# Pairing with a strand and covering a greasy helix on a UspA domain

This site asks a binder to do two jobs at once. One part is a strand whose backbone is free to hydrogen-bond, so a binder strand can line up beside it. The other is a helix with a greasy, partly aromatic face and a positive charge in its midst. A binder needs regular backbone pairing for the first, and well-matched hydrophobic side chains plus a negative charge for the second.

The target is a UspA domain-containing protein from a Chromatiales bacterium, and the binder is an 84-residue minibinder. Structures and binding outcomes alike are computed, not measured, and either could be wrong.

Target sequence: MQRQICVNNSRPVECEETGMTGQGPIVFPTDFSAASLAGLPWAKRLTRFMETQLHVIYAAVEPQIFRVLEIEVGQAVQPSVDELITGAETRLQAFVAAHLDGLDLPVIPRILVGNPADEIIQYADEVAAAMIVIGAHGYSGVRHLILGSTTESTLQHAQCPVLCVKAE

Starting binder sequence: MAKKKEEEEDEKVYIVFRSPNVEFFNNGFDEFAKSYKKDDISVEVEPGILYVKVKKANAEKFMEKFMKFIAKFLKKRRRRRRRR

Here is the predicted structure of the unmutated complex.
């Protein structure tokens, strides 16, 4: 029924003027694991409540990318970094299609190669994220502070709010 | 005998929320935590950090309230700064 806002303004607001307060996007890191999915419902709802964008990122070092793409080790020809990135992008697009098709707000997929926590934090700064939403591993019998190295480092060092969700 | 199955009553969702701007969040976190005295929800607050443990069966209800809290808090904060 209607055109969303994204308009008019004295200043060159990018159509998306994150409306409500100039808030940045929600950043949702995923490694495609079930644990990472625990945060997804929260990321979707927060994006909708804030009327902003959802940036879905996969940040990993190359060995992890090989595994996620199920590329056999020991082949005579190894993929280049660009080929790994392209494959990861395809996998991330499939993830977006499977889980975020009904969001009706912009979804921006991104692949980052490097230490996951560092890349997540740096990316969130670059896009002025309103919040990072991240899922975690671990058992209910451990203190809630044992969340896995990527999640724990992100929680401790990000310059924006972080919401960590762990499901048993 | 009731067959009140423990429909995953033991399953929990754990939430940790941290904000680097502790002053803005601490004042709201205590009020938010007090609003949850009637559901099996455990909330602990530290400077800039909120820890929540909730039964999976109650997580959706908690999520609705928490999302409103976060979104409203961020909106309110920006609007105020501009006044004068």

On the target, the strand runs from V162 to A167 and leads to E168. The helix offers W42, R45, L46, F49 and M50. In the starting model, binder strand 1 (K12 to R18) pairs with the target strand, while binder helix 2 (E60 to R78) lies over the target helix.

## V16I and S19V

Binder V16 sits mid-strand, resting on target L155 and sharing a backbone hydrogen bond with C164. S19, in the loop that follows, lies against P161. The predicted outcome of V16I with S19V for engagement of the target is an improvement, so both mutations are carried forward. I16 keeps its backbone bond and reaches L147 as well as L155, while V19 stays on P161. The likely reason is extra hydrophobic surface against greasy neighbors, though the two mutations can't be separated.

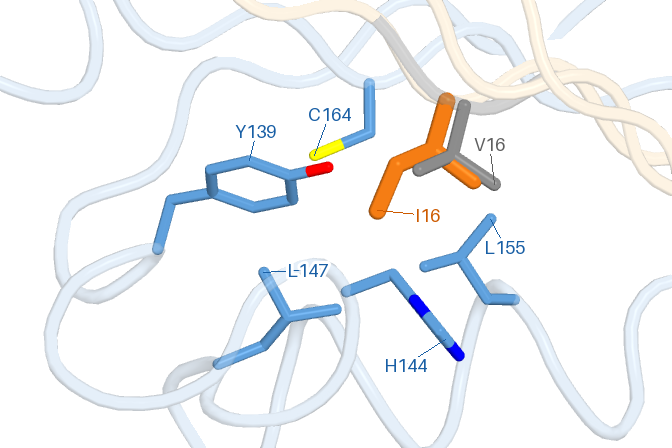
V16I in close-up, with the old side chain in gray, the new one in orange and target residues including L147, L155 and C164 in blue. Dashes in these pictures mark polar contacts in a single prediction; the text goes by what most predictions agree on, which may be fewer bonds.

## V13E, L74W and R77E

V13 lightly touches target W42, V165, K166 and A167. L74, on helix 2, rests on M50, M131 and P161, and R77 has no lasting contact. Under these three mutations, the interface with the target is predicted to become much weaker, and the running best stands. The binder shifts: E13 touches nothing lasting, W74 moves to A129 and A130, and strand pairing through K12 and Y14 is lost. A charged glutamate probably suits V13's greasy surroundings poorly, but the bulky tryptophan could equally be to blame.

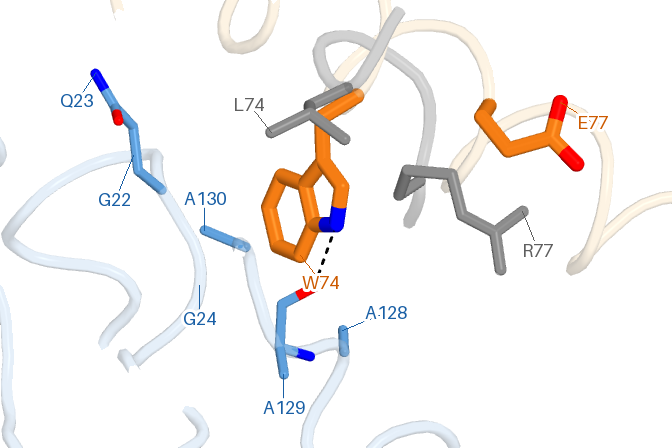
L74W and R77E with the old binder laid onto the new pose, near target residues Q23, A129 and A130.

## I16Y, Y51P and A71M

I16 contacts target L147 and L155 and pairs with C164. Y51, on strand 3, touches H144, and A71 on helix 2 sits against F49. Within the binder, this triple change is predicted to decrease affinity for the target by a large margin, so it is not kept. Y16 retains its backbone bond but loses L155, P51 touches nothing, and M71 adds M50. The salt bridge between binder E64 and target R45 also disappears. Tyrosine's size and polar hydroxyl may fit badly among aliphatic side chains, though the other two mutations share the suspicion.

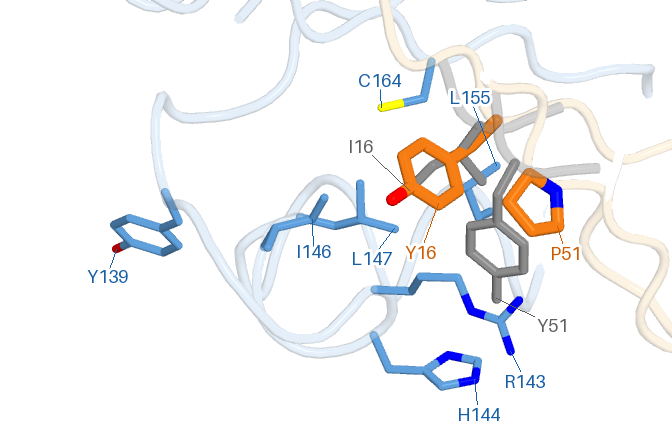
I16Y and Y51P beside target residues H144, L147, L155 and C164.

## I15V, Y51S and E60L

I15 rests on target W42 and L163, Y51 touches H144, and E60 on helix 2 forms a salt bridge with R45. In the I15V, Y51S, E60L variant, the modelled bond with the target is far weaker than in the running best, which stays unchanged. The model settles on no reliable arrangement, so there are no new contacts to interpret. Leucine can't replace the charge that E60 sets against R45, which may contribute, but the three mutations remain entangled.

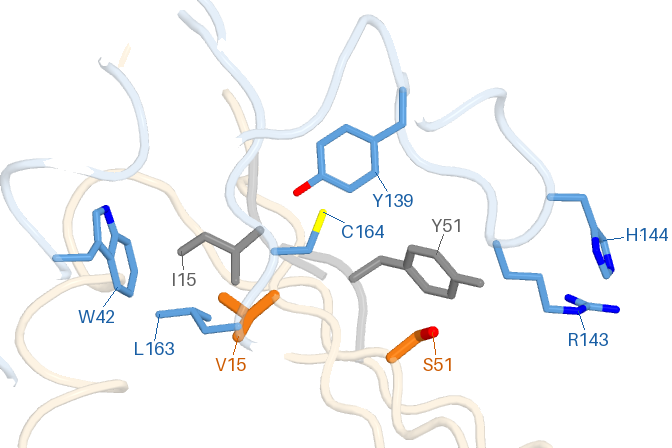
I15V and Y51S near target residues W42, H144, L163 and C164.

## K12P and F17L

K12 pairs backbone to backbone with target E168. F17, farther along the strand, covers M131, P161 and L163. Predicted affinity after K12P and F17L stands about level with that of the running best, which is retained. P12 keeps the backbone bond in the model, and L17 holds only L163. The salt bridge from E64 to R45 is missing here, while M67 gains W42. Leucine is still hydrophobic, which may be enough at position 17.

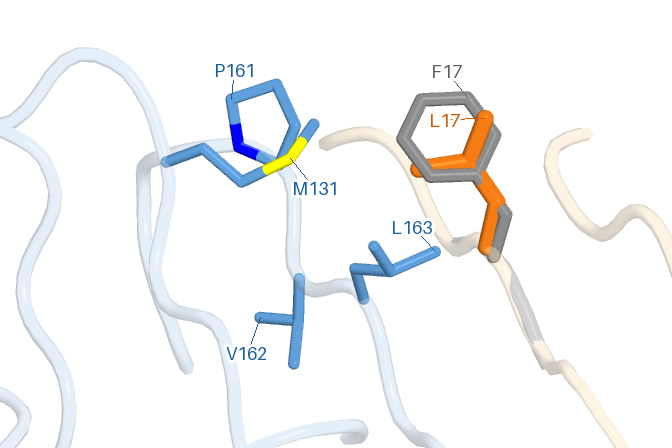
F17L in the K12P background, against target residues M131, P161, V162 and L163.

## D39E and A71V

D39 lies in a loop away from the target, and A71 sits against target F49. With D39E and A71V installed, the binder is expected to prove a roughly equivalent binder, and neither mutation is adopted. E39 remains clear of the target, and V71 still meets F49. Both swaps are conservative, one keeping its charge and the other its hydrophobic character, which probably explains the small effect.

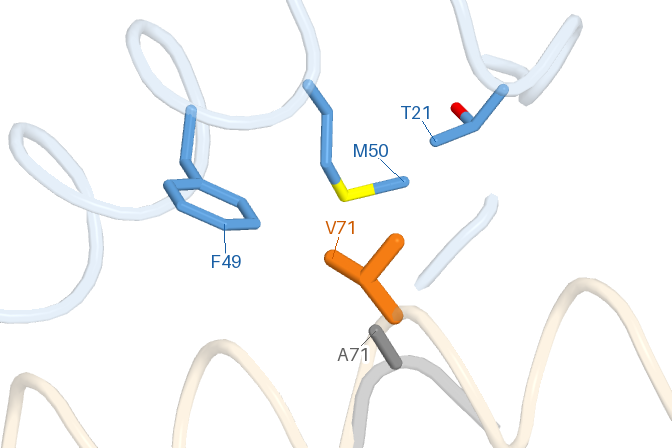
A71V facing target residues T21, F49 and M50.

## F17L and R77F

F17 again starts on target M131, P161 and L163, while R77 on helix 2 has no lasting contact. The predicted outcome of F17L with R77F for engagement of the target is essentially no change, and the running best carries on. L17 keeps only L163, whereas F77 reaches C160 and P161. I16 and Y51 lose their contacts with L147 and H144. Leucine at 17 has now come out level in two combinations, so an aromatic ring there seems dispensable.

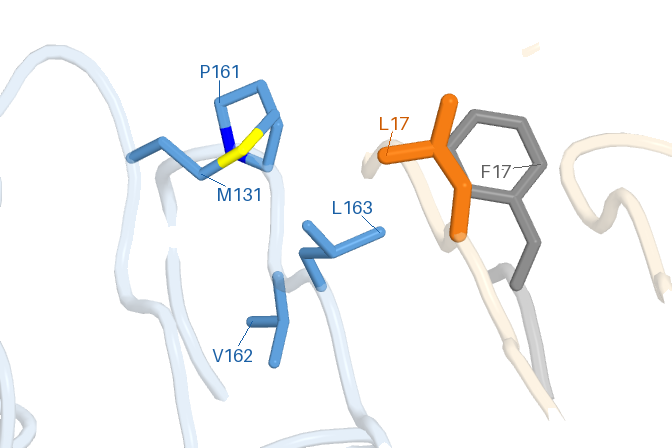
F17L in the R77F background, with target residues M131, P161, V162 and L163.

## P20S, M67L and R78S

P20 sits in the loop after strand 1, against target Q159, C160 and P161. M67 covers R45, L46 and F49 from helix 2, and R78 grazes T21. Under P20S, M67L and R78S, the interface with the target is predicted to become weaker, so the running best remains. The binder shifts. S20 only brushes C160 and P161, S78 only G22 and Q23, while L67 keeps its old contacts and adds W42. Serine is smaller and more polar than proline, a plausible cause, though not an isolated one.

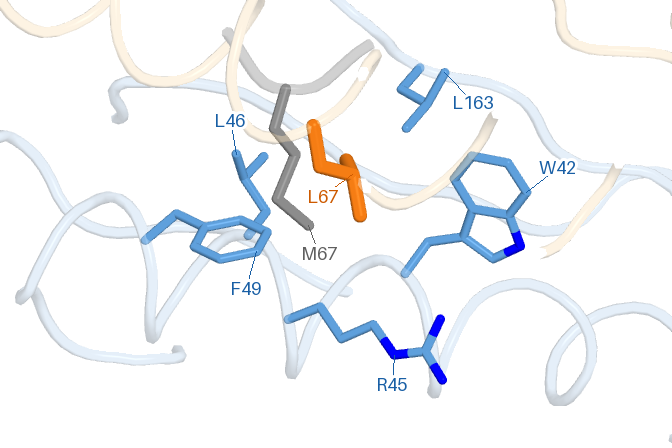
M67L against target residues W42, R45, L46 and F49.

## I16L and V19P

I16 touches target L147 and L155 and pairs with C164, and V19 lies on P161. Within the binder, the I16L and V19P change is not expected to alter affinity for the target noticeably, and it is left out. L16 keeps the backbone bond but rests on L145 instead, and P19 meets P161 only lightly. F17 gains V162, while P20 gives up Q159 and C160. Leucine matches isoleucine in size and greasiness, which probably makes it an easy substitute.

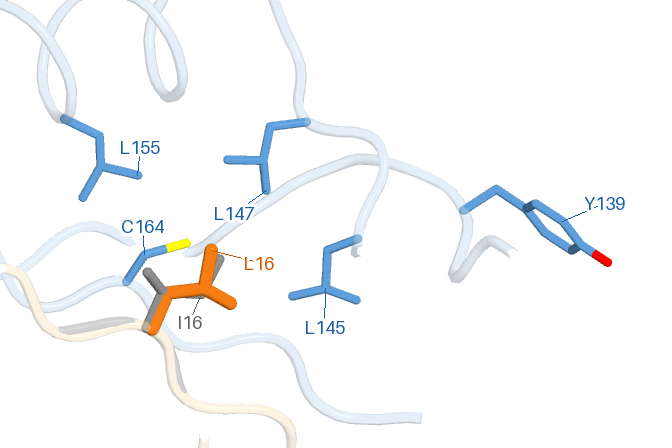
I16L among target residues L145, L147, L155 and C164.

## I15Q, P20A and E64L

I15 rests on target W42 and L163, P20 on Q159, C160 and P161, and E64 forms a salt bridge with R45. In the I15Q, P20A, E64L variant, the predicted bond with the target is weaker than in the running best, which is kept. The binder adopts a different pose. The Q15 side chain hydrogen-bonds to the backbone of K166, A20 moves to L155 and V162, and L64 lies on F49. A polar glutamine is probably a poor stand-in for a greasy isoleucine, though the lost charge at 64 may matter too.

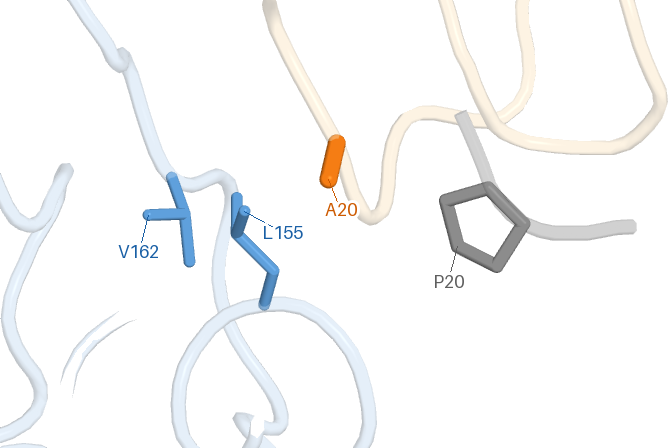
P20A with the old binder laid onto the new pose, near target residues L155 and V162.

## F66L, M67V and R79E

F66 touches target W42 and L163 from helix 2, M67 covers R45, L46 and F49, and R79 has no lasting contact. Predicted affinity after F66L, M67V and R79E stands above that of the running best, so all three join V16I and S19V. L66 keeps W42, V67 adds W42 to its earlier contacts, and E79 still touches nothing. I70 picks up L163, and R77 now meets P161. With I70 covering L163, the smaller leucine at 66 may cost little, but the contacts don't show which mutation brings the gain.

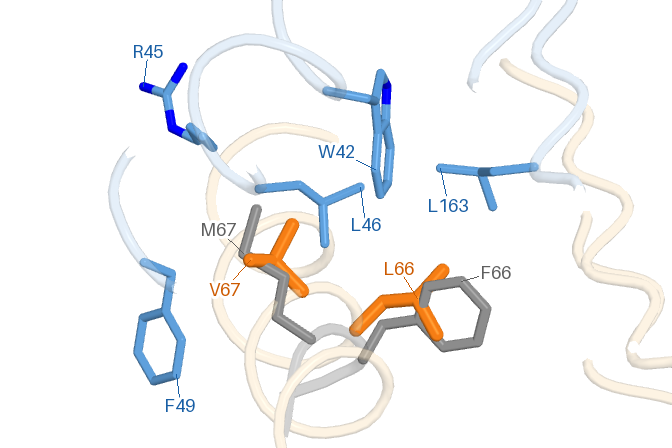
F66L and M67V over target residues W42, R45, L46, F49 and L163.

## D10N, K12P and M63K

D10 brushes target E168. K12 now makes two backbone hydrogen bonds to E168 and lies against it, while M63 on helix 2 covers P41, W42 and R45. With D10N, K12P and M63K installed, the binder is predicted to prove a roughly equivalent binder, and the running best is unchanged. N10 loses contact, P12 gives up both hydrogen bonds, and K63 holds only W42. Y14 also lets go of E168. Lysine's long carbon chain can still cover W42, which may soften the loss of methionine.

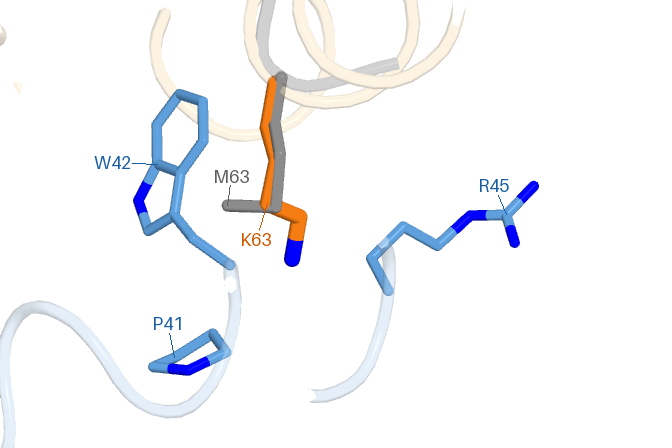
M63K with target residues P41, W42 and R45.

## K12R and E64D

K12 has its two backbone bonds to target E168, and E64 its salt bridge with R45. The predicted outcome of K12R with E64D for engagement of the target is close to no change, and neither mutation is taken up. R12 retains one of the two bonds, and D64 still forms the salt bridge. Each swap preserves the sign of the charge, the likeliest reason that so little happens.

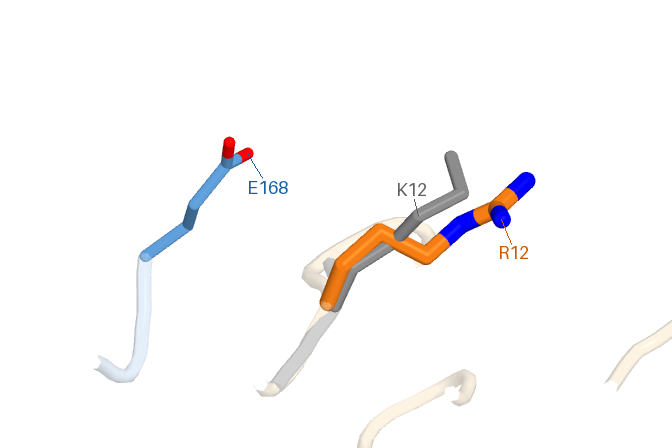
K12R beside target residue E168.

## D10V, K12L and R78A

D10 grazes target E168, K12 bonds to it through its backbone, and R78 at the end of helix 2 lies on Q23. Under D10V, K12L and R78A, the interface with the target is predicted to become neither clearly stronger nor clearly weaker, and the running best holds. V10 loses its contact, L12 keeps one backbone bond, and A78 just meets Q23. Proline, arginine and leucine have all come out level at position 12, so its side chain probably matters little.

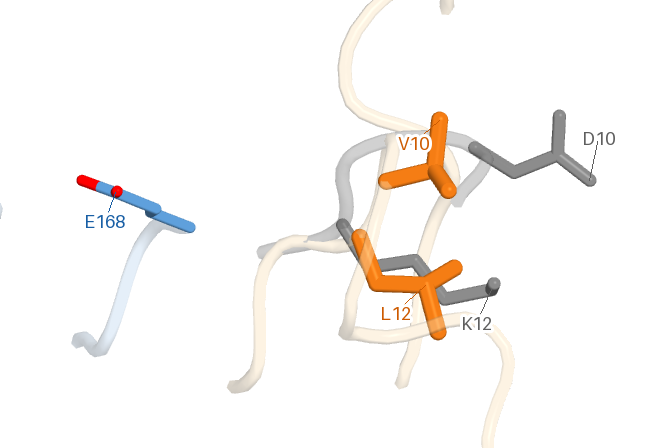
D10V and K12L near target residue E168.

## D10A and E11K

D10 and E11 both lie near the start of strand 1, lightly touching target E168. Within the binder, the D10A and E11K change is predicted to leave affinity for the target about where it was, and it is not carried forward. A10 still grazes E168, and K11 now rests against it. Replacing negative charges near a glutamate might be expected to help, but the contacts don't explain why no gain appears.

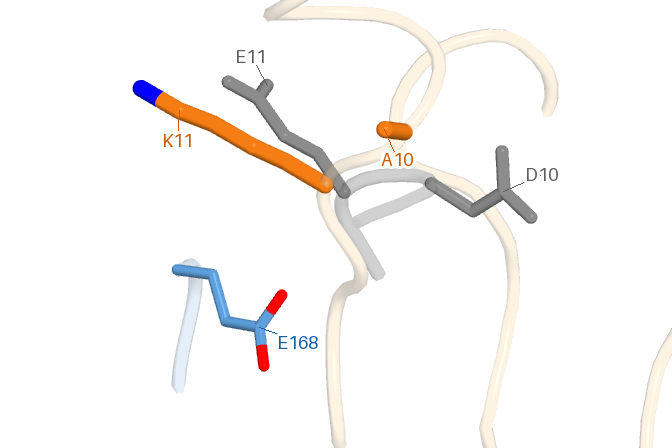
D10A and E11K around target residue E168.

## E60L, M63S and R77K

E60 forms a salt bridge with target R45, M63 covers P41, W42 and R45, and R77 touches P161. In the E60L, M63S, R77K variant, the predicted bond with the target is far weaker than in the running best, which stays in place. The binder shifts. L60 lies on W42 and R45 without the salt bridge, S63 hydrogen-bonds to W42, and K77 touches nothing lasting. Y14 loses its hydrogen bond to E168. Swapping a charge partner for leucine and a greasy methionine for a small polar serine probably both hurt, but their shares are unknown.

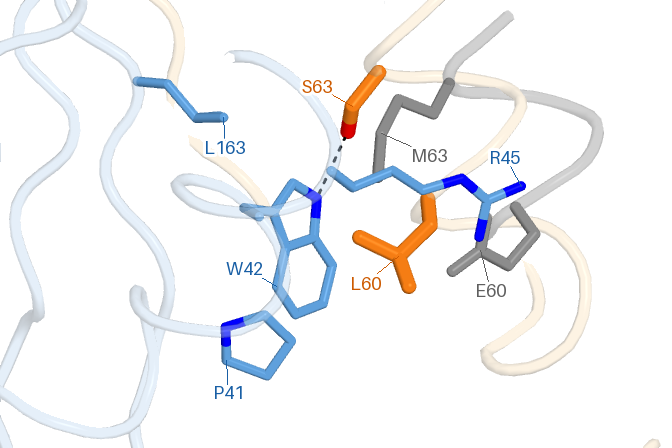
E60L and M63S with the old binder laid onto the new pose, near target residues P41, W42, R45 and L163.

## V13I and R82K

V13 lightly touches target V165, K166 and A167, and R82, near the end of helix 2, has no lasting contact. Predicted affinity after V13I and R82K stands about level with that of the running best, so neither mutation is kept. I13 still grazes V165 and K166, K82 remains free, and Y14 loses L145. Both swaps preserve the character of the side chain, which probably accounts for the result.

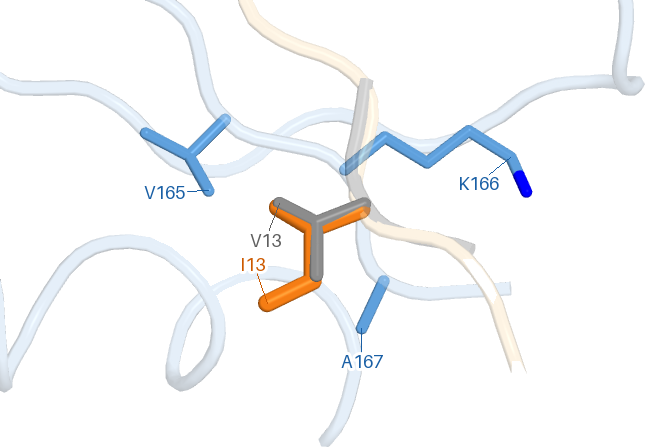
V13I against target residues V165, K166 and A167.

## The final design

The best design overall carries V16I, S19V, F66L, M67V and R79E, and is predicted to bind better than the starting binder.

Final binder sequence: MAKKKEEEEDEKVYIIFRVPNVEFFNNGFDEFAKSYKKDDISVEVEPGILYVKVKKANAEKFMEKLVKFIAKFLKKRRERRRRR

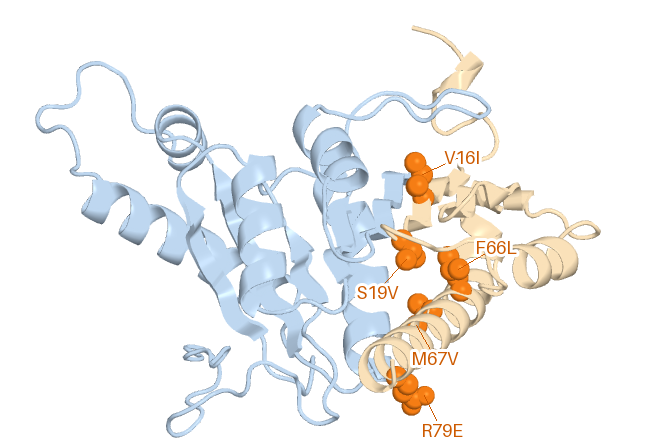
The whole final complex, with the target in pale blue, the binder in pale orange and the side chains that differ from the start as orange spheres.

## What this target wants from a binder

The predictions favor a binder strand that pairs with target V162, C164, K166 and E168. Along it, positions 15 and 16 call for aliphatic side chains: isoleucine serves at both, and leucine is tolerated at 16. Glutamine at 15 and tyrosine at 16 appear only in weaker combinations. Position 17 needs grease but not necessarily an aromatic ring. P20 is best left alone, since serine and alanine both came with losses, though never by themselves.

On helix 2, the predictions favor acids at 60 and 64 facing target R45. Aspartate serves at 64, while E60L accompanied a large loss both times it appeared. Positions 66 and 67 suit modest hydrophobic side chains over W42, L46 and F49, such as the leucine and valine of the final design. Position 63 should cover W42; methionine does so, and lysine is tolerated.

The changes to avoid are a charge at 13, a polar group at 15 and the loss of the acid at 60. Tryptophan at 74 and the replacement of Y51 also look risky, but these warnings all come from combined mutations. Positions 10, 11 and 12 tolerate varied side chains and offer little predicted gain.